# Binder design against a Copia-like N-terminal domain protein

The target is a retrotransposon Copia-like N-terminal domain-containing protein from Ceratocystis.

Target sequence: MSGAVQMRVTLDGANWLEWKVELLKLLNTEGLIHVVLNSDAEELPSSDETLKTARIMVTGLNGNWAQQTNWCQEPAVAFETLREESSRFLGAKKKEAVNAILNPTYNGNVCDLWDQLRGHRDLLLEFEKVEAQSVTEDQDLLQRMAQALPQYLKDRVEFGLLRQDTTSKILGDMIDAEVDHQVAQAPPQAHCGTKEEEEDRKLLRLPSTRP

Starting minibinder: SRRRRARRAARRLIRASQRSGEPIDLRYSDRNGERRSVQFQAPRGYNGRESAVIRLIEYRLKRSKAKRLTAELPDGSTLTFELLPDGELVAVEE

The two are predicted to dock like this:
Amino acid sequence: MSGAVQMRVTLDGANWLEWKVELLKLLNTEGLIHVVLNSDAEELPSSDETLKTARIMVTGLNGNWAQQTNWCQEPAVAFETLREESSRFLGAKKKEAVNAILNPTYNGNVCDLWDQLRGHRDLLLEFEKVEAQSVTEDQDLLQRMAQALPQYLKDRVEFGLLRQDTTSKILGDMIDAEVDHQVAQAPPQAHCGTKEEEEDRKLLRLPSTRP
Amino acid sequence: SRRRRARRAARRLIRASQRSGEPIDLRYSDRNGERRSVQFQAPRGYNGRESAVIRLIEYRLKRSKAKRLTAELPDGSTLTFELLPDGELVAVEE
Repeated sequence: MSGAVQMRVTLDGANWLEWKVELLKLLNTEGLIHVVLNSDAEELPSSDETLKTARIMVTGLNGNWAQQTNWCQEPAVAFETLREESSRFLGAKKKEAVNAILNPTYNGNVCDLWDQLRGHRDLLLEFEKVEAQSVTEDQDLLQRMAQALPQYLKDRVEFGLLRQDTTSKILGDMIDAEVDHQVAQAPPQAHCGTKEEEEDRKLLRLPSTRP
Repeated sequence: SRRRRARRAARRLIRASQRSGEPIDLRYSDRNGERRSVQFQAPRGYNGRESAVIRLIEYRLKRSKAKRLTAELPDGSTLTFELLPDGELVAVEE
């Protein structure tokens, strides 16, 4: 089915990042990503590439959003216009992202915190580049995350960064440490049913047959 | 400021297109000196900002390695935009 390529996300402004990711994935698959991202490249896209890109982009737009771009014959210009207009719906999220990166909060799940911080960074990289400068690289974001972590997890970040481990390895080591710590904090079961279950099983196994 | 003048010229372009209901010819010379023309039309429901129009003109001039673009409005007046070496678009008013 090499027919119509259609976006599964419709732009509403607040979902700009999701819309952008979907668009760029489709364009990459079609070999068209350069039409919207390399506007300064020496070689310009062909008319056919331009038309195909516009057709894909329109499938993710309706109503007022489509109207804002229907006068425009250049997908690169439309893309930036849609980004700029979407920014108007994101004021609260931008403030939240700045606050979350300055004051991260660990809730007992390192993966949740990492995912949240990445999402906040993505938003700042898109719309507030000055605010994003200190966390542009993963190692910088990991150091920021570590400020909220208990010492045993903070140590894993610091050691992993010194060893130049990948982000994936550092996260995996933290997940393992998180599990080990949770097991060590589990309440002792010395008076729980484990010992009592063993004694009960012994009683049940007493010889009942006496000839 | 030069940016304010460019925004004002872009607004005039939008309004002229909306009022007349007709396309406006945008004319420029590409890097080989060949004259090019593209039509600009803003529908009556167009709610985009002057910055989007400026971005379009900048893109067209940069794409064609051109320095100047002119638009002849329905009232006979002319708007001229010039792309400076630093990449800033300015309006040259008459």

Every complex described here is a model, and every binding outcome is a prediction drawn from those models rather than a measurement.

## 1. R55Y

R55Y is predicted to weaken binding relative to the starting design. R55, in the binder's second helix, packs against target V77 and E80, hydrogen-bonds to T81 and forms a salt bridge with E84. With tyrosine there, the complex cannot be modeled confidently. The neutral ring gives up the salt bridge, which this version of the binder may need. The starting sequence remains the working design.

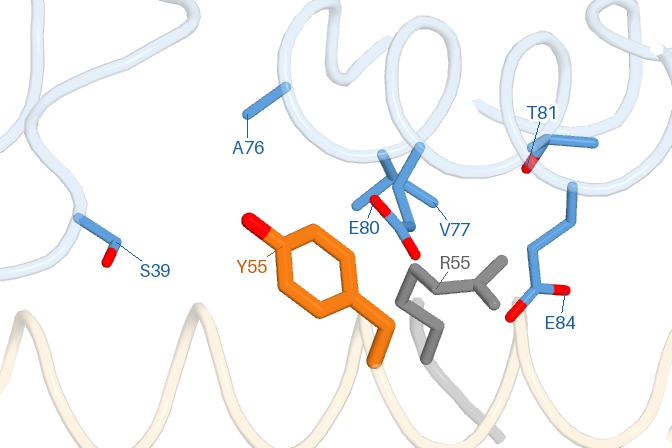
R55Y near target V77, E80, T81 and E84, with the old side chain in gray, the new one in orange and target residues in blue. The close-ups each come from a single predicted structure, whose polar contacts are dashed; the text counts only contacts that most of the models share.

## 2. Y59M

Y59M scores below the working design and is dropped. One helical turn beyond position 55, binder Y59 rests on target E74, A76 and V77. The methionine variant has no reliable placement on the target, perhaps because a flexible chain covers this patch less well than a broad, rigid tyrosine.

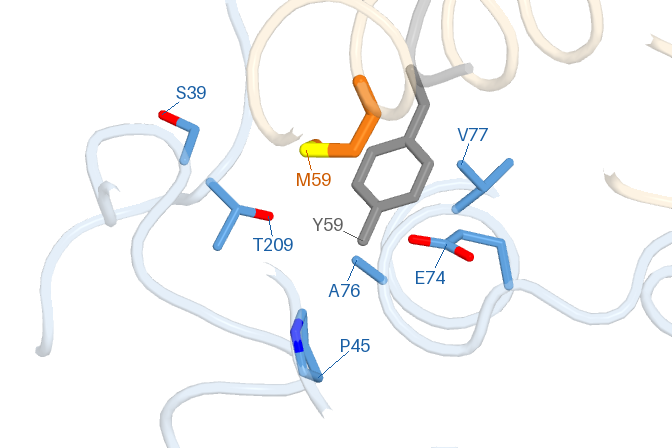
Y59M beside target E74, A76 and V77.

## 3. G48L

G48L is predicted to strengthen binding. Binder G48, in the loop before the second helix, makes no lasting contact, whereas leucine packs against target W71. Binder Y46 meanwhile leaves W71 and hydrogen-bonds to target Q68. Covering the tryptophan ring with a nonpolar side chain plausibly explains the gain, and G48L joins the working design.

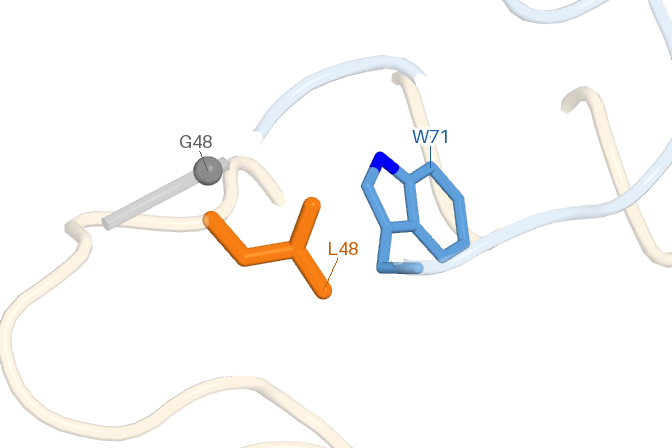
G48L beside target W71.

## 4. R55Y

R55Y, now made alongside L48, outperforms the working design in silico by a wide margin and is kept. Tyrosine gives up arginine's bonds to target T81 and E84, but still packs on V77 and E80, reaches R210 and hydrogen-bonds to T209. Binder Q41 gains a backbone-to-backbone hydrogen bond with target W71, and other contacts along the second helix rearrange.

Only G48L separates this variant from the one in round 1. Leucine may anchor the binder well enough for the ring's packing to outweigh the lost salt bridge.

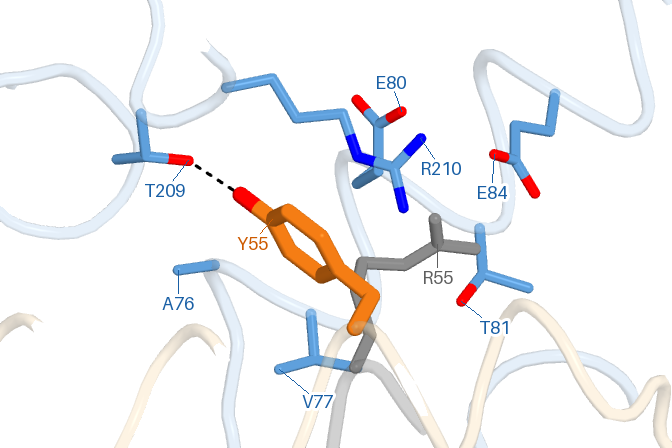
R55Y among target V77, E80, T81, E84, T209 and R210.

## 5. S51R

S51R is a much poorer predicted binder and is discarded. In the second helix, binder S51 hydrogen-bonds to target E84. Arginine might seem a natural partner for glutamate, yet it only grazes E84, and binder Q41 loses its backbone bond to target W71. The long side chain probably fits badly where serine is already within reach.

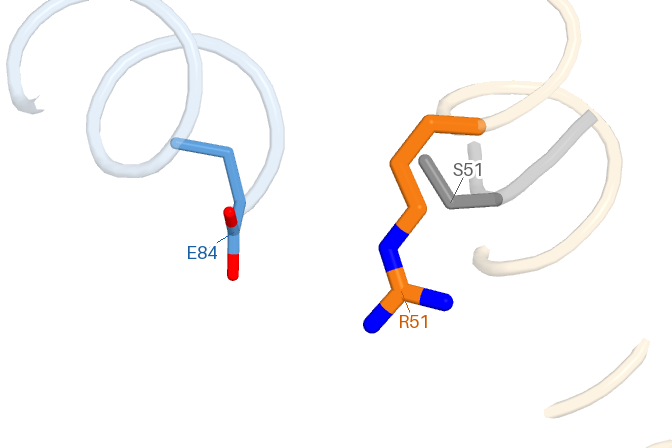
S51R beside target E84.

## 6. Y59F

Y59F scores far below the working design, so tyrosine stays. Binder Y59 now lies against target L44, A76 and V77; phenylalanine keeps the last two but trades L44 for E74. Binder R60 also loses target L44, and binder R63 its bond to the target E43 backbone. The hydroxyl has no identified hydrogen bond at this stage, but may help position the helix. Together with Y59M, this suggests a preference for tyrosine itself.

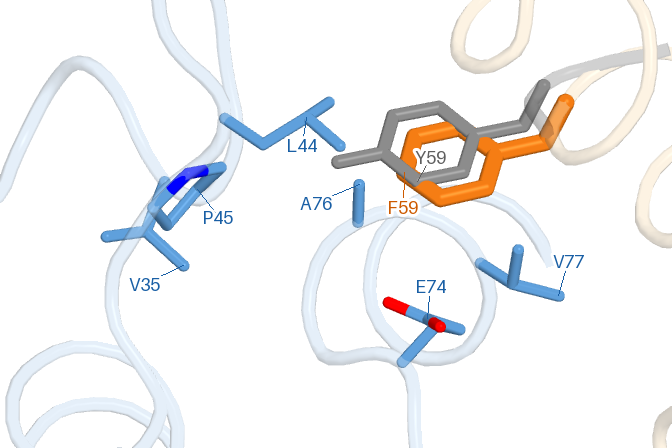
Y59F near target L44, E74, A76 and V77.

## 7. V53T

V53T is predicted to weaken binding sharply and is set aside. Binder V53, in the second helix, only brushes target W71, yet the similarly sized threonine leaves the complex without a dependable model. So slight a contact does not explain the result; a polar hydroxyl may disturb the binder's own packing.

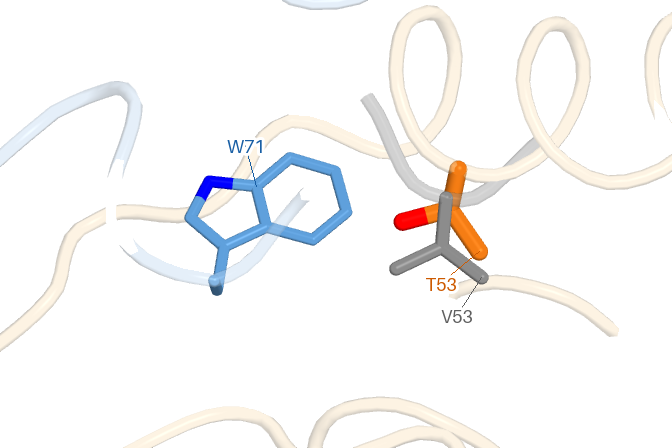
V53T near target W71.

## 8. Y28F

Y28F underperforms badly in silico and is not retained. Binder Y28, on the first strand, makes marginal contact with target L44, and phenylalanine has no consistent partner. Elsewhere, binder Q41 loses its bond to target W71, while binder L56 and R60 lose packing on target E74 and L44, respectively. The hydroxyl may support the interface indirectly.

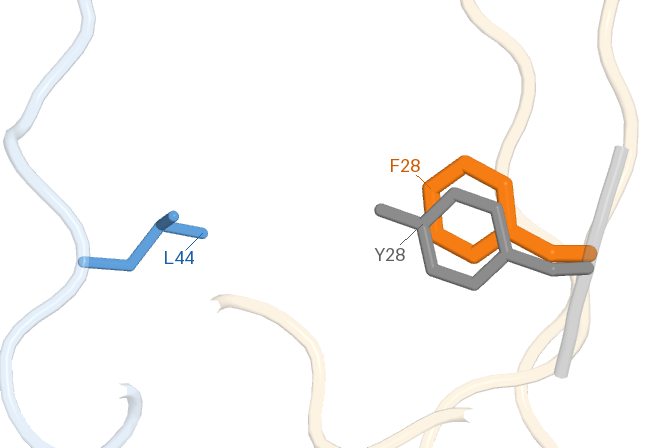
Y28F near target L44.

## 9. Y46M

Y46M is inferior by the score, and the working design stands. Binder loop residue Y46 packs on target Q68, while methionine touches both Q68 and W71. However, binder Q41 loses its backbone bond to W71 and binder L56 leaves target E74, losses that may outweigh the added packing.

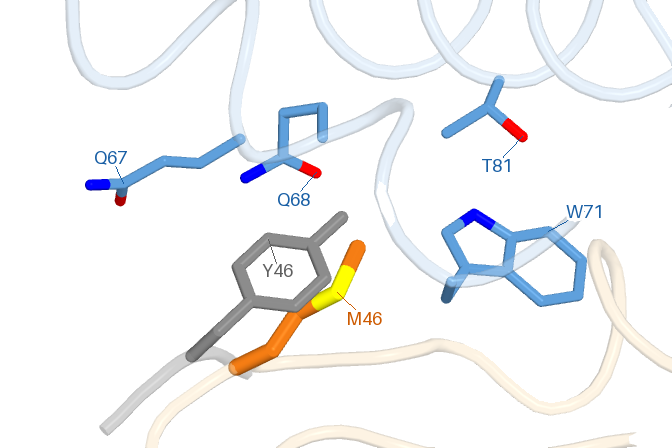
Y46M near target Q68 and W71.

## 10. R49H

R49H is a far poorer predicted binder and is dropped. R49, in the same binder loop, packs on target E85 and R88, forming a salt bridge with the former while sitting close to the latter's like charge. The histidine variant has no convincing modeled position. Its short, mostly neutral side chain probably surrenders the salt bridge without supplying enough packing in return.

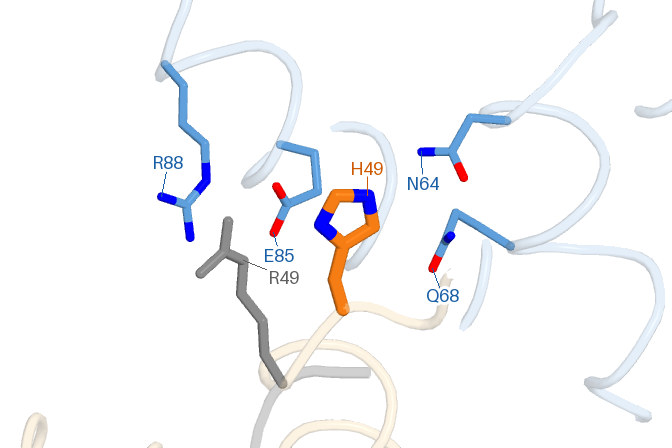
R49H near target E85 and R88.

## 11. Q41Y

Q41Y scores well below the working design and is not kept. Binder loop residue Q41 hydrogen-bonds to target W71, backbone to backbone. Tyrosine loses that bond and scarcely meets W71, while binder Y46 moves from target Q68 to N70. A side-chain change can thus cost a backbone bond, presumably by repositioning the loop.

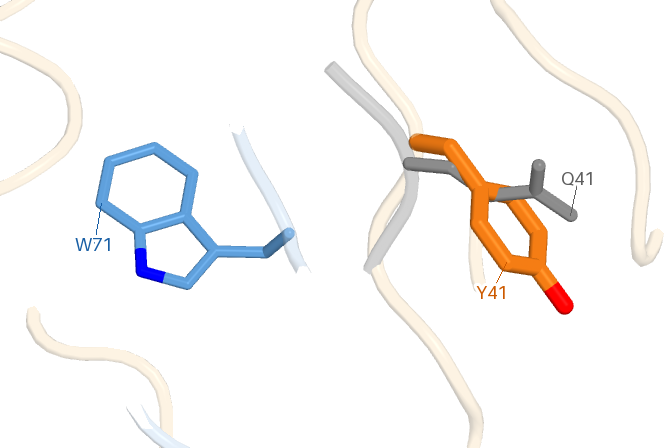
Q41Y beside target W71.

## 12. R63I

With R63I, predicted binding weakens greatly, so arginine remains. Binder R63, late in the second helix, packs on target L44 and hydrogen-bonds to the E43 backbone. Isoleucine packs on target A41, E43 and L44, but its side chain cannot donate a hydrogen bond. This acidic target loop appears to suit a positively charged donor better than extra nonpolar contact.

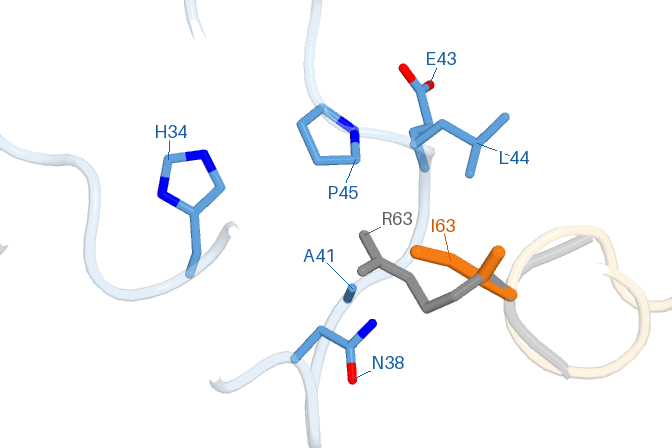
R63I beside target A41, E43 and L44.

## 13. K62I

K62I is far inferior by the score and is discarded. Binder K62, also in the second helix, just skims target P211, and isoleucine has no stable contact. Binder R60 loses target L44, while binder Y46 gains a hydrogen bond to the target Q67 backbone. These small changes do not account for so large a drop.

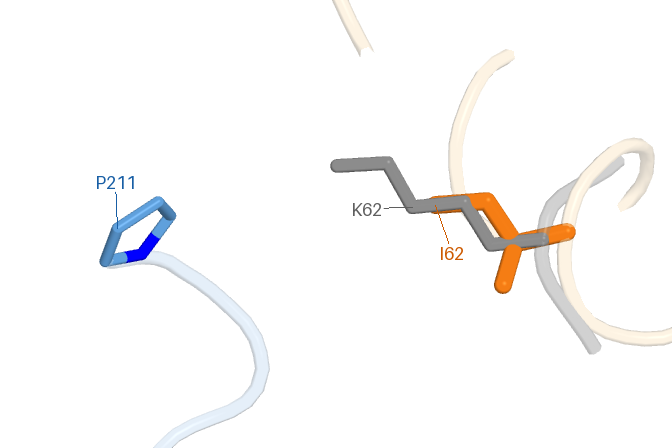
K62I near target P211.

## 14. L56V

L56V substantially underperforms the working design in silico and is abandoned. From the middle of the second helix, binder L56 packs against target W71, E74 and V77. With valine, the binder's placement becomes uncertain. Valine is shorter and less favorable in helices, so it probably fills this central site poorly.

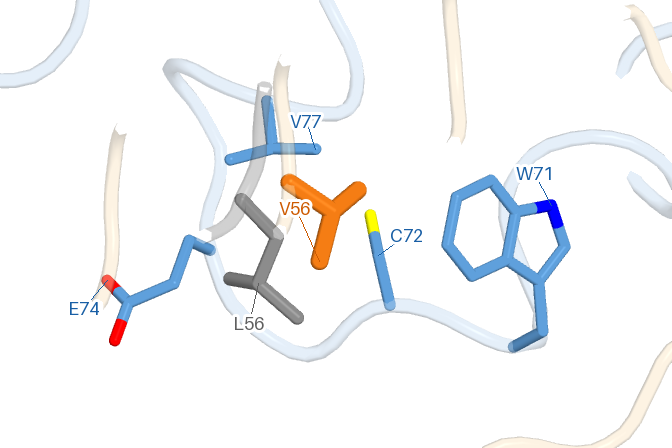
L56V among target W71, E74 and V77.

## 15. K65Y

K65Y is predicted to weaken binding considerably and is not carried forward. Binder K65, in the loop after the second helix, packs against target E42, as does tyrosine, and binder L56 gains contact with target C72. The contacts offer no clear explanation, although losing a positive charge near an acidic loop may contribute.

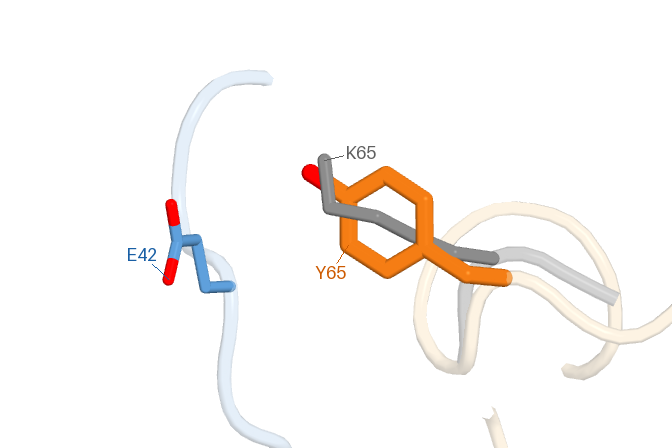
K65Y beside target E42.

## 16. R49W

R49W is a better predicted binder and enters the working design. Arginine's salt bridge with target E85 disappears, as does its closeness to the positive R88. Tryptophan packs on target W65, Q68, T81 and E85, and its backbone hydrogen-bonds to Q68.

The binder also shifts on the target. R3 and R7 in its first helix form salt bridges with target E84, although R7 comes near target R88. Binder Q41 loses its backbone-to-backbone bond with target W71, and binder Y46 and Y55 leave target Q68 and V77, respectively. Since histidine also removes the charge but fares badly, the gain more likely comes from the larger ring's packing and the new orientation.

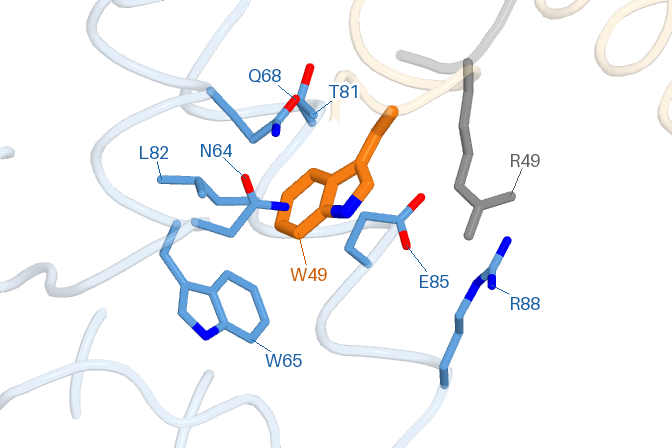
R49W among target W65, Q68, T81, E85 and R88.

## The resulting design

The best design overall carries G48L/R49W/R55Y. It scores far above the starting design, and its interface is modeled with confidence.

Final sequence: SRRRRARRAARRLIRASQRSGEPIDLRYSDRNGERRSVQFQAPRGYNLWESAVIYLIEYRLKRSKAKRLTAELPDGSTLTFELLPDGELVAVEE

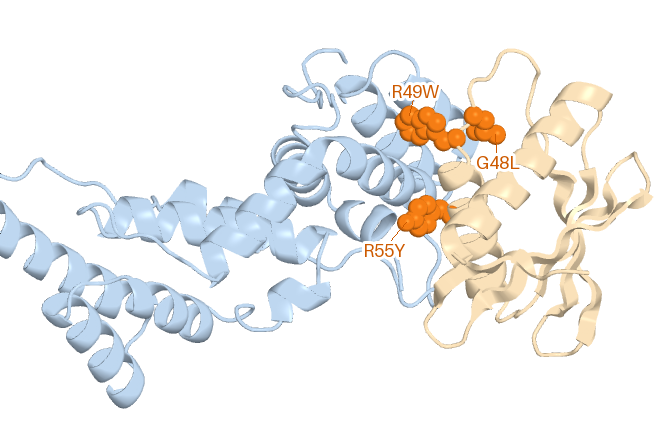
The final complex, with the target in pale blue, the binder in pale orange and the substituted side chains as orange spheres.

## What the predictions favor

The predictions favor nonpolar and aromatic packing around target W71, which binder F40, Y46, L48, A52 and L56 cover in the final model. Leucine suits positions 48 and 56, and tryptophan at 49 spans the neighboring surface of target W65, Q68, T81 and E85. Tyrosine is favored at 55 once L48 is present, and finally packs on target E80, T81, E84 and R210. At 59, tyrosine is preferred over methionine or phenylalanine, and ends up against target V77 with a hydrogen bond to E74.

Polar groups complete the modeled interface. Binder Q41 and N47 make hydrogen bonds involving backbone atoms, the small S51 bonds to target E85, and R63 bonds to the target A41 backbone. Binder R3 and R7 pair with target E84.

The predictions argue against lengthening S51 to arginine, shortening L56, placing histidine at 49, changing Y46 to methionine or Q41 to tyrosine, and replacing the binder's basic K62, R63 or K65 with hydrophobic side chains. Even conservative substitutions at binder Y28 and V53 score much lower, so slight contact with the target does not mean a position is free to change.